Substitutions in a nanobody against UPF0125 protein Nit79A3_2371

The target is UPF0125 protein Nit79A3_2371, from an unclassified Nitrosomonas.

Target sequence: MTVFFQVEIVYALPHIQILEKLDVSAGCTVEQAIRRSGILDRFPEIDLIKNQLGIFGKFAQPGTHLQPNDRIEIYRPLIIDPKETRRIRAKKSLHLESRR

Starting nanobody, numbered sequentially along the chain: EVQLVESGGGVVQPGGSLRLSCAASGFTLSYHAMYWYRQAAGIERELIASIGVDGSPEYADSVKGRFTISRDNSENTMYLQMNSLRAEDTGLYYCVKKGFYDPSEGYYPDVWGQGTLVTVSS

Co-folded model of the target and the binder:
């Protein structure tokens, strides 16, 4: 039986949150909801490979299945994994001078 | 001003077909997920079909295989093709755009059309 439920999609900026309401069916993933919502068209800078994703402040993968009343969070390009963040910061420090 | 106007409802025999239209004005329909709800007398509104910005459709089990949601971007109109209609499909059919928040424009509430009546009777 197909069950529909509401979720929210938030694009988390430091002082303003962009919120989209969406009804989805059971089995819908984070990525599917984001693509169905149209938020990628409104904010073309969002890249699901680069932007970190979450549900209620916890890291989520694009393939994570949604639950009723989930709030999908699209963060600016920051890495939630502390090990990966430290490795990327080291690489970025080497590259920042060459780029500006 | 954002508006949705449904049309195409009517009286039809069981097994018949109808095509509902949802004409949108004041926004570009294809940039938003869009929804068909229906309401039979004495029952809560039921979400029966949706179409995402990516064009992907979703259906309630009660209509899957019989109804097809689509849109025509050049006419800014969404459609619901209803085939193999049954008595339990009788009700008011609404198209809906869900609310959102945009920092440049503010909050936009859910928008419902007035509904179009579908009566399936022998």
């Amino acid at each position: 039986m197909t069950v529909f439920f509401q979720v929210e999609i938030v694009y988390a900026l430091p002082h303003i949150q962009i919120l989209e309401k969406l009804d989805v069916s059971a089995g819908c993933t984070v990525e599917q909801a984001i693509r169905r919502s149209g938020i990628l068209d409104r904010f073309p800078e969002i890249d699901l490979i680069k932007n970190q994703l979450g549900i209620f402040g916890k890291f989520a993968q694009p393939g994570t299945h949604l639950q009723p009343n989930d709030r999908i969070e699209i963060y600016r390009p920051l890495i939630i994994d502390p090990k990966e963040t430290r490795r990327i910061r080291a690489k970025k420090s080497l590259h920042l001078e060459s780029r500006r | 001003e954002v508006q949705l106007v449904e049309s195409g409802g009517g009286v039809v025999q069981p097994g018949g077909s109808l095509r509902l239209s949802c004409a949108a004005s004041g926004f570009t329909l294809s940039y938003h997920a869009m929804y068909w709800y229906r309401q039979a007398a004495g029952i809560e509104r039921e979400l029966i079909a949706s179409i995402g910005v990516d064009g992907s459709p979703e259906y309630a089990d009660s209509v899957k295989g019989r109804f097809t949601i689509s849109r025509d971007n050049s006419e800014n109109t969404m459609y619901l093709q209803m085939n193999s209609l049954r008595a339990e499909d009788t009700g008011l059919y609404y198209c809906v755009k869900k609310g959102f928040y945009d920092p440049s424009e503010g909050y936009y509430p859910d928008v419902w059309g007035q509904g179009t009546l579908v009566t399936v009777s022998s």

All structures and binding effects described here are computed predictions, not measurements.

The first design makes the substitution Asp102→Ile in the binder's CDR3, where the aspartate forms a salt bridge with the target's Arg42. Would this hurt the binder's grip? Yes, it is predicted to weaken binding, so the starting sequence remains the parent, the best design so far. Ile102 finds no lasting partner, and the binder's Lys98 loses its hydrogen bond to the target's Gln6. Giving up a charge pair with nothing in return is the likely cost.

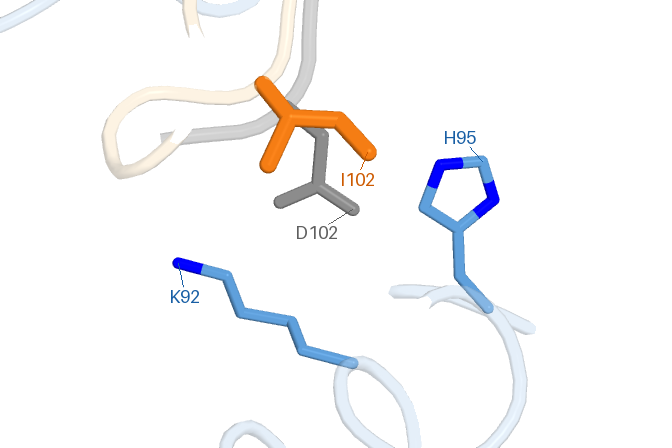
Asp102→Ile with the target's Lys92 and His95, the old binder laid onto the new pose, showing the old side chain in gray, the new one in orange and target residues in blue. The close-ups each come from a single predicted structure, whose polar contacts are dashed; the text counts only contacts that most of the models share.

Val53→Ala shortens a CDR2 residue that rests against the target's Arg36, Ser37 and Gly38 and shares a backbone hydrogen bond with Arg36. Could it weaken the interaction? Unlikely; binding is predicted to strengthen, and this design becomes the parent. Ala53 keeps only the backbone bond, and the Lys98 bond to the target's Gln6 is lost. However, the binder's Tyr31 now lies against the target's Asp41 and Arg42, with a backbone hydrogen bond to the latter. A smaller side chain may let neighboring CDR1 settle closer.

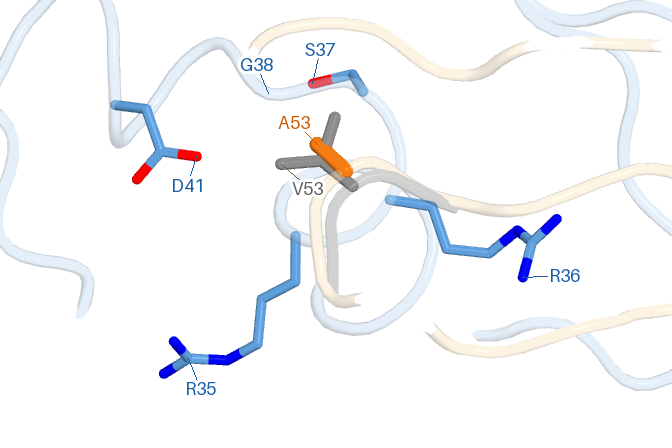
Val53→Ala with the target's Arg35, Arg36, Ser37, Gly38 and Asp41.

Next door, Asp54→Gln replaces an aspartate that sits against the target's Arg35 and Arg36. Is this variant predicted to be the better binder? No, it is predicted to be far worse, and Asp54 stays. The variant cannot be placed reliably on the target, so its contacts are unknown. A short acidic side chain plausibly suits these two helix arginines better than a longer, neutral one.

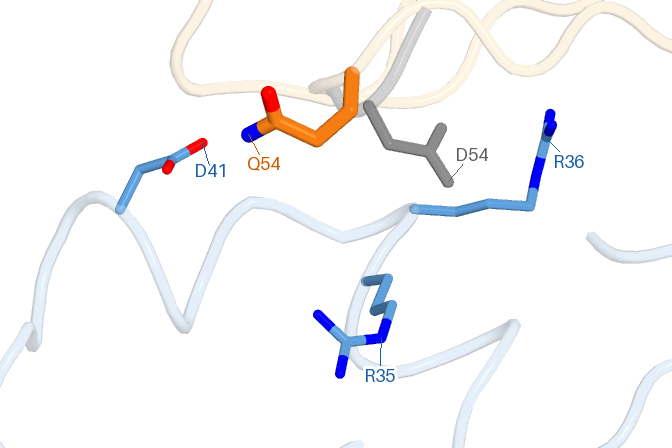
Asp54→Gln laid onto the parent's pose, with the target's Arg35, Arg36 and Asp41.

In CDR1, Ala33→Ser adds a hydroxyl to a residue that only grazes the target's Leu22, Arg36 and Ser37. Would it loosen the binder's hold? No, predicted binding holds about steady, and the parent keeps alanine. Serine grazes the same residues, which suggests that its hydroxyl finds nothing useful to bond with.

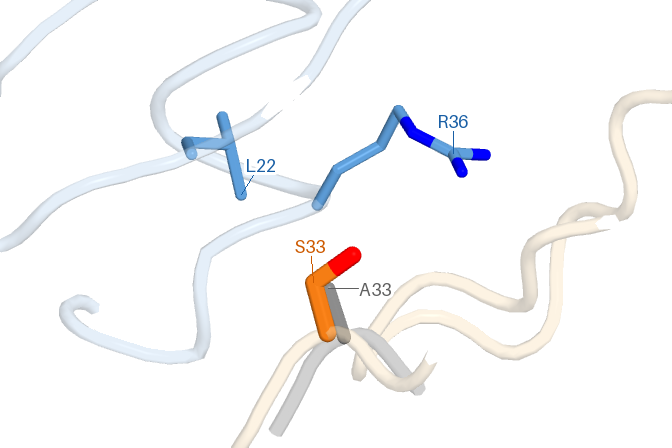
Ala33→Ser with the target's Leu22 and Arg36.

Gly99→Pro puts a rigid ring into CDR3, where the parent's glycine lightly brushes the target's Glu20 and Lys21. Could that weaken the interaction? Unlikely; it is expected to stay similar, and glycine is retained. Pro99 lies against Lys21 and forms a backbone hydrogen bond with it. The binder's Tyr101 gains contact with the target's Ile16 and Ile18, while its Pro103 loses contact with the target's Gln17. These shifts may roughly cancel.

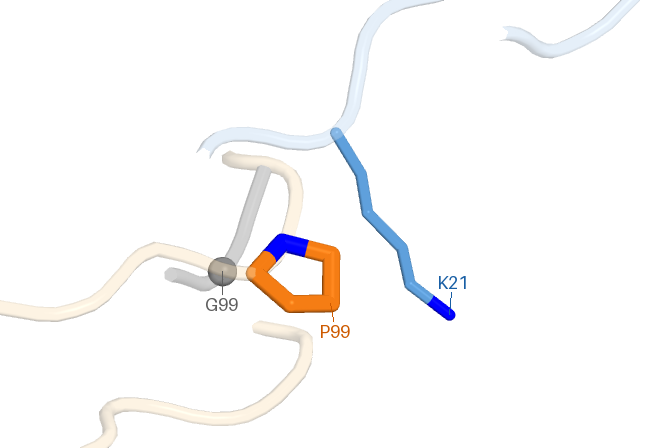
Gly99→Pro with the target's Lys21.

Asp54→Tyr puts an aromatic ring in place of the binder's aspartate beside the target's Arg35 and Arg36. Does the prediction favor this variant? No, it comes out far worse, and the parent stands. No dependable bound arrangement emerges. Although aromatic rings can stack on arginine, tyrosine and glutamine both add size and remove negative charge, and either change could explain their shared result.

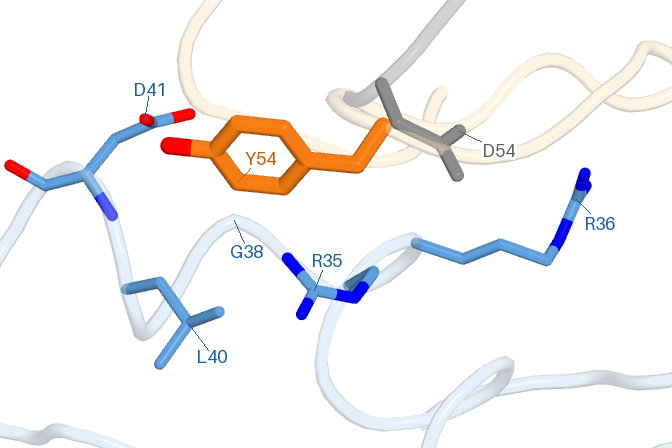
Asp54→Tyr laid onto the parent's pose, with the target's Arg35, Arg36, Gly38, Leu40 and Asp41.

Ser50→Tyr enlarges a CDR2 residue that hydrogen-bonds to the target's Arg36. Would it hurt the grip? Yes, modelled binding weakens, so serine stays. Tyr50 still bonds to Arg36 and also reaches the target's Phe4 and Val24, but the binder's Ser56 loses its backbone hydrogen bond to Arg36. The ring may gain its contacts by disturbing the fit of CDR2 around that arginine.

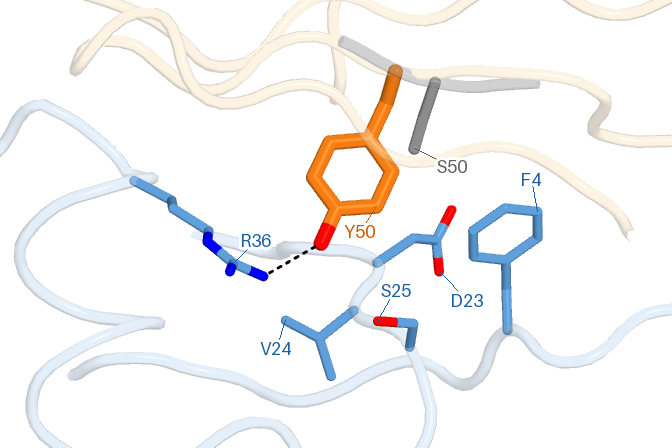
Ser50→Tyr with the target's Phe4, Val24 and Arg36.

Tyr31→Thr removes a ring from CDR1, where the tyrosine leans on the target's Asp41 and Arg42 and makes a backbone hydrogen bond to Arg42. Could this weaken the interaction? Unlikely; the prediction is stronger binding, and Thr31 joins Ala53 in the new parent. Threonine makes the same contacts, so they do not explain the gain. Perhaps a compact polar side chain is easier to accommodate beside these charged residues.

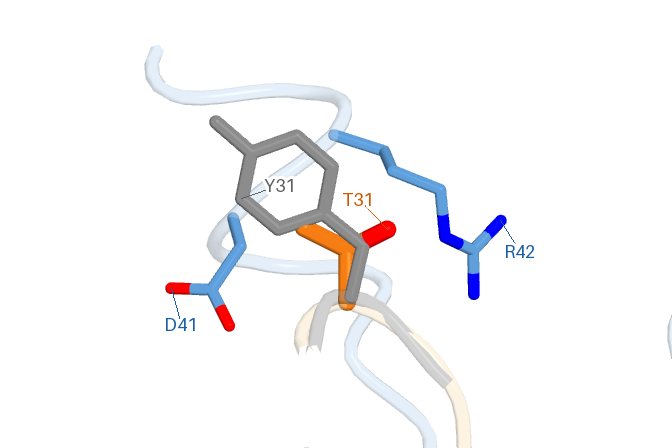
Tyr31→Thr with the target's Asp41 and Arg42.

Gly52→Asp introduces an acid at a CDR2 position that only just reaches the target's Arg36. Is this predicted to be the better binder? No, it is predicted to be far worse, and glycine remains. The complex is too uncertain for its contacts to be read. Opposite charges help only if the geometry allows, and this position may lack room for a side chain or need a backbone shape that favors glycine.

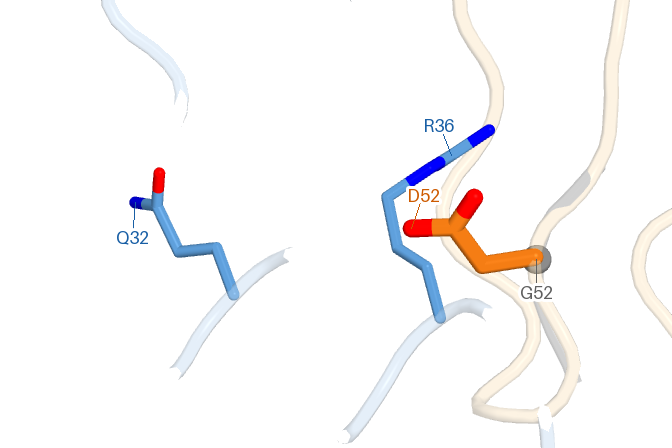
Gly52→Asp laid onto the parent's pose, with the target's Gln32 and Arg36.

In CDR3, Tyr101→Trp changes a residue whose backbone hydrogen-bonds to that of the target's Leu19. Would the larger ring hurt the binder's hold? No, computed binding is about the same, and the parent keeps tyrosine. Trp101 preserves the bond. Pairing with a target strand uses main-chain atoms, which probably explains why either aromatic residue serves.

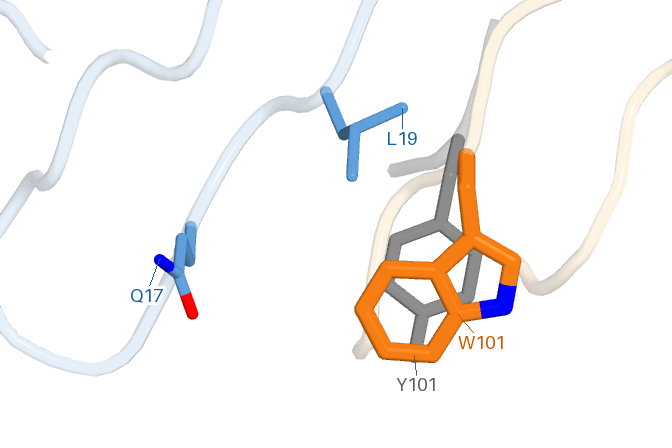
Tyr101→Trp with the target's Gln17 and Leu19.

Thr31→Ile replaces the binder's threonine, which touches the target's Asp41 and Arg42 and makes a backbone hydrogen bond to Arg42. Could it weaken the interaction? Yes, weaker binding is predicted, and Thr31 stays. Isoleucine keeps all of these contacts, so they offer no explanation. Since tyrosine also ranks below threonine, larger and more hydrophobic side chains may be a poor match for this charged patch.

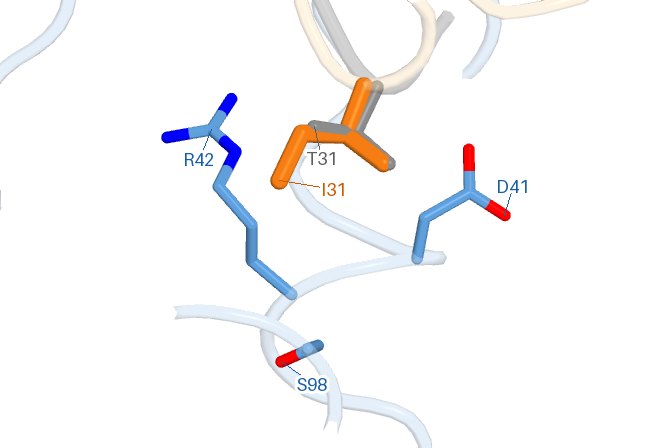
Thr31→Ile with the target's Asp41, Arg42 and Ser98.

Ser50→Trp exchanges the binder's serine, hydrogen-bonded to the target's Arg36, for a double ring. Is this variant expected to bind better? No, it is expected to bind far worse, and it is set aside. Trp50 presses against the target's Phe4, Val24 and Arg36, and the binder's Tyr107 gains a hydrogen bond to the target's Lys21, but the bond from position 50 to Arg36 is gone. Together with tyrosine, this suggests that bulk here costs more than the added contact repays.

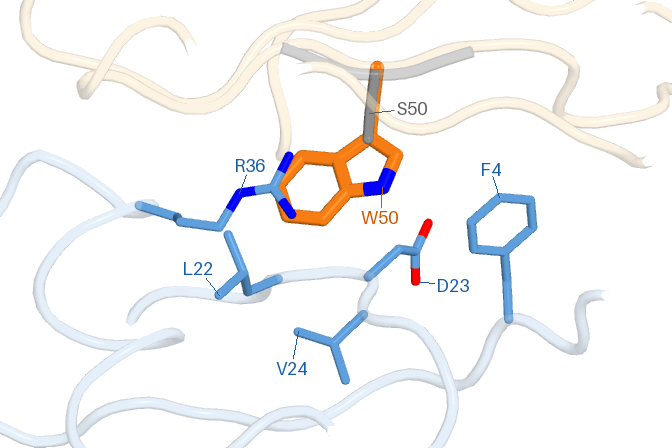
Ser50→Trp with the target's Phe4, Val24 and Arg36.

Gly52→Gln places a neutral polar side chain where the binder's glycine skims the target's Arg36. Would it hurt the grip? Yes, predicted binding falls sharply, and the parent is unchanged. As with aspartate, no trustworthy placement on the target results. Because acidic and neutral replacements fare alike, space or backbone shape is a likelier cause than charge.

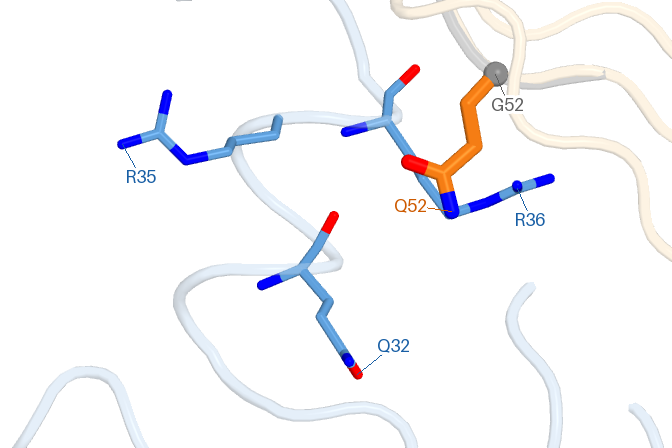
Gly52→Gln laid onto the parent's pose, with the target's Gln32, Arg35 and Arg36.

Ser30→Thr adds a methyl group to a CDR1 residue in marginal contact with the target's Asp41. Could this weaken the interaction? Yes, it is predicted to, so serine is kept. Thr30 has the same faint contact, which leaves the loss unexplained.

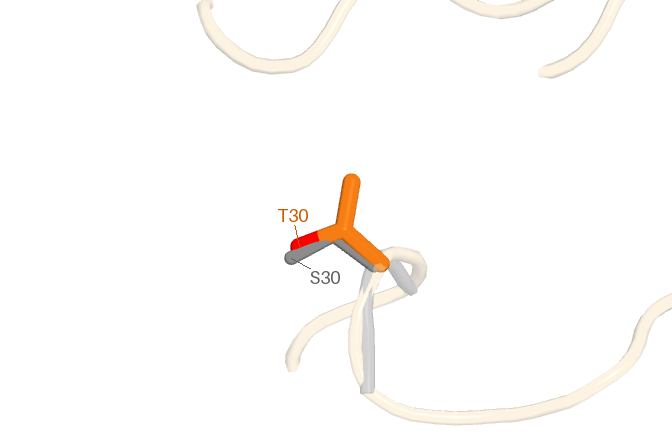
Ser30→Thr, with no target residue near enough to be drawn.

Asp102→Ile/Pro103→Ser changes adjacent CDR3 residues. In the current parent, Asp102 has no persistent contact with the target, while Pro103 rests on the target's Ile16 and Gln17. Is this variant predicted to be the better binder? Yes, it is predicted to bind better, and both substitutions pass into the parent. Ser103 lies against Gln17, pairs with it backbone to backbone and makes a further hydrogen bond to its main chain. Ile102 only brushes the target's Ile16, Gln17 and Ile18, and the binder's Tyr101 gains packing against the target's Leu19.

Unlike proline, serine has a backbone NH and a hydroxyl to offer, so it may extend the pairing along the target's strand. Asp102 also no longer has the salt bridge it had when first replaced, which may make it cheaper to lose. Neither substitution is tried alone in this parent, so the credit belongs to the pair.

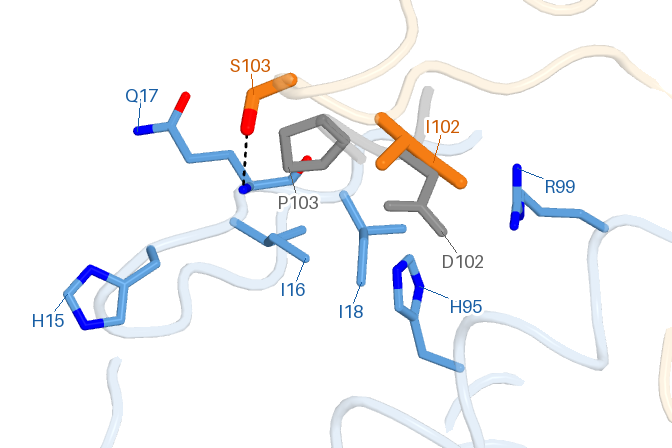
Asp102→Ile/Pro103→Ser with the target's His15, Ile16, Gln17 and Ile18, the old binder laid onto the new pose.

Tyr59→His alters a CDR2 residue that makes only glancing contact with the target's Thr2 and Phe4. Would it loosen the binder's hold? No, binding is expected to hold about steady, and tyrosine stays. Histidine touches the same residues just as lightly, so probably little depends on which of these rings is present.

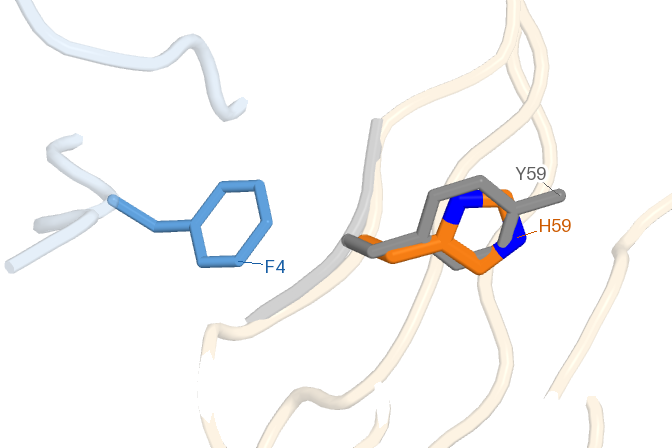
Tyr59→His with the target's Phe4.

Thr31→Gly/Glu105→Gly removes side chains from CDR1 and CDR3. Thr31 sits against the target's Asp41 and Arg42, with a backbone hydrogen bond to Arg42, while Glu105 has no regular partner on the target. Could the pair weaken the interaction? Unlikely; predicted binding stays similar, and the parent is retained. Gly31 gives up the packing but keeps the hydrogen bond. That bond may be what matters most here, although an offsetting effect from position 105 cannot be excluded.

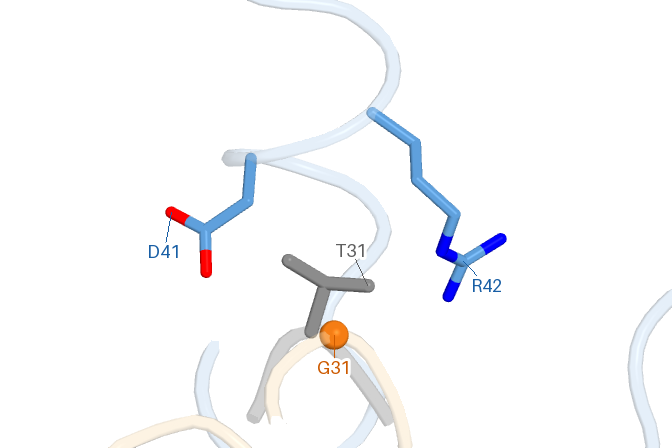
Thr31→Gly with the target's Asp41 and Arg42.

The best design overall carries Tyr31→Thr/Val53→Ala/Asp102→Ile/Pro103→Ser. It is predicted to bind far better than the starting nanobody, and its interface is modelled with confidence.

Final sequence: EVQLVESGGGVVQPGGSLRLSCAASGFTLSTHAMYWYRQAAGIERELIASIGADGSPEYADSVKGRFTISRDNSENTMYLQMNSLRAEDTGLYYCVKKGFYISSEGYYPDVWGQGTLVTVSS

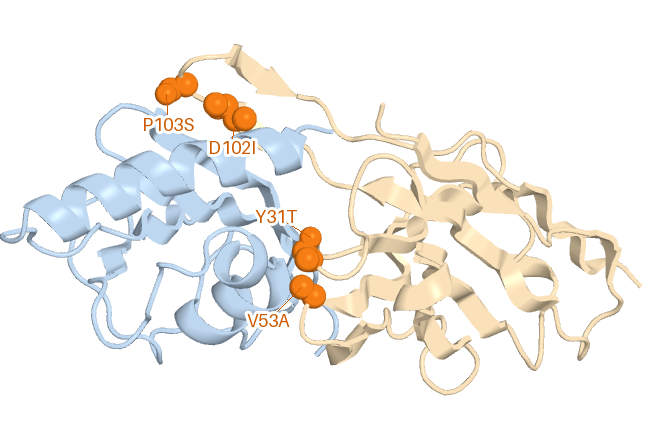
The whole final complex, with the target in pale blue, the binder in pale orange and the side chains that differ from the start as orange spheres.

What, then, does this target want from a binder? Around its Arg35 and Arg36, the predictions favor a compact, polar CDR2. The binder's Ser50, Ser56 and Ala53 backbone hydrogen-bond to Arg36, Glu58 forms a salt bridge with it, and Asp54 lies against both arginines. The favored choices are serine over a large ring at 50, glycine at 52, alanine over valine at 53 and a short acid at 54. Beside the target's Asp41 and Arg42, they are serine at binder position 30 and a small residue such as threonine at 31.

Along the target's strand, the predictions favor backbone pairing, with the binder's Gly99, Tyr101 and Ser103 meeting Lys21, Leu19 and Gln17 respectively. Proline at 99 and tryptophan at 101 are tolerated, and Ser103 is favored together with Ile102. Nearby, the binder's Tyr35, Tyr37 and Lys98 engage the target's Asp23, its Asp110 pairs with the target's Lys21, and its Leu47 covers the target's Phe4, though no substitution tests these positions. Above all, the predictions argue against adding bulk to CDR2 around the target's Arg36, even when the larger side chain makes new contacts.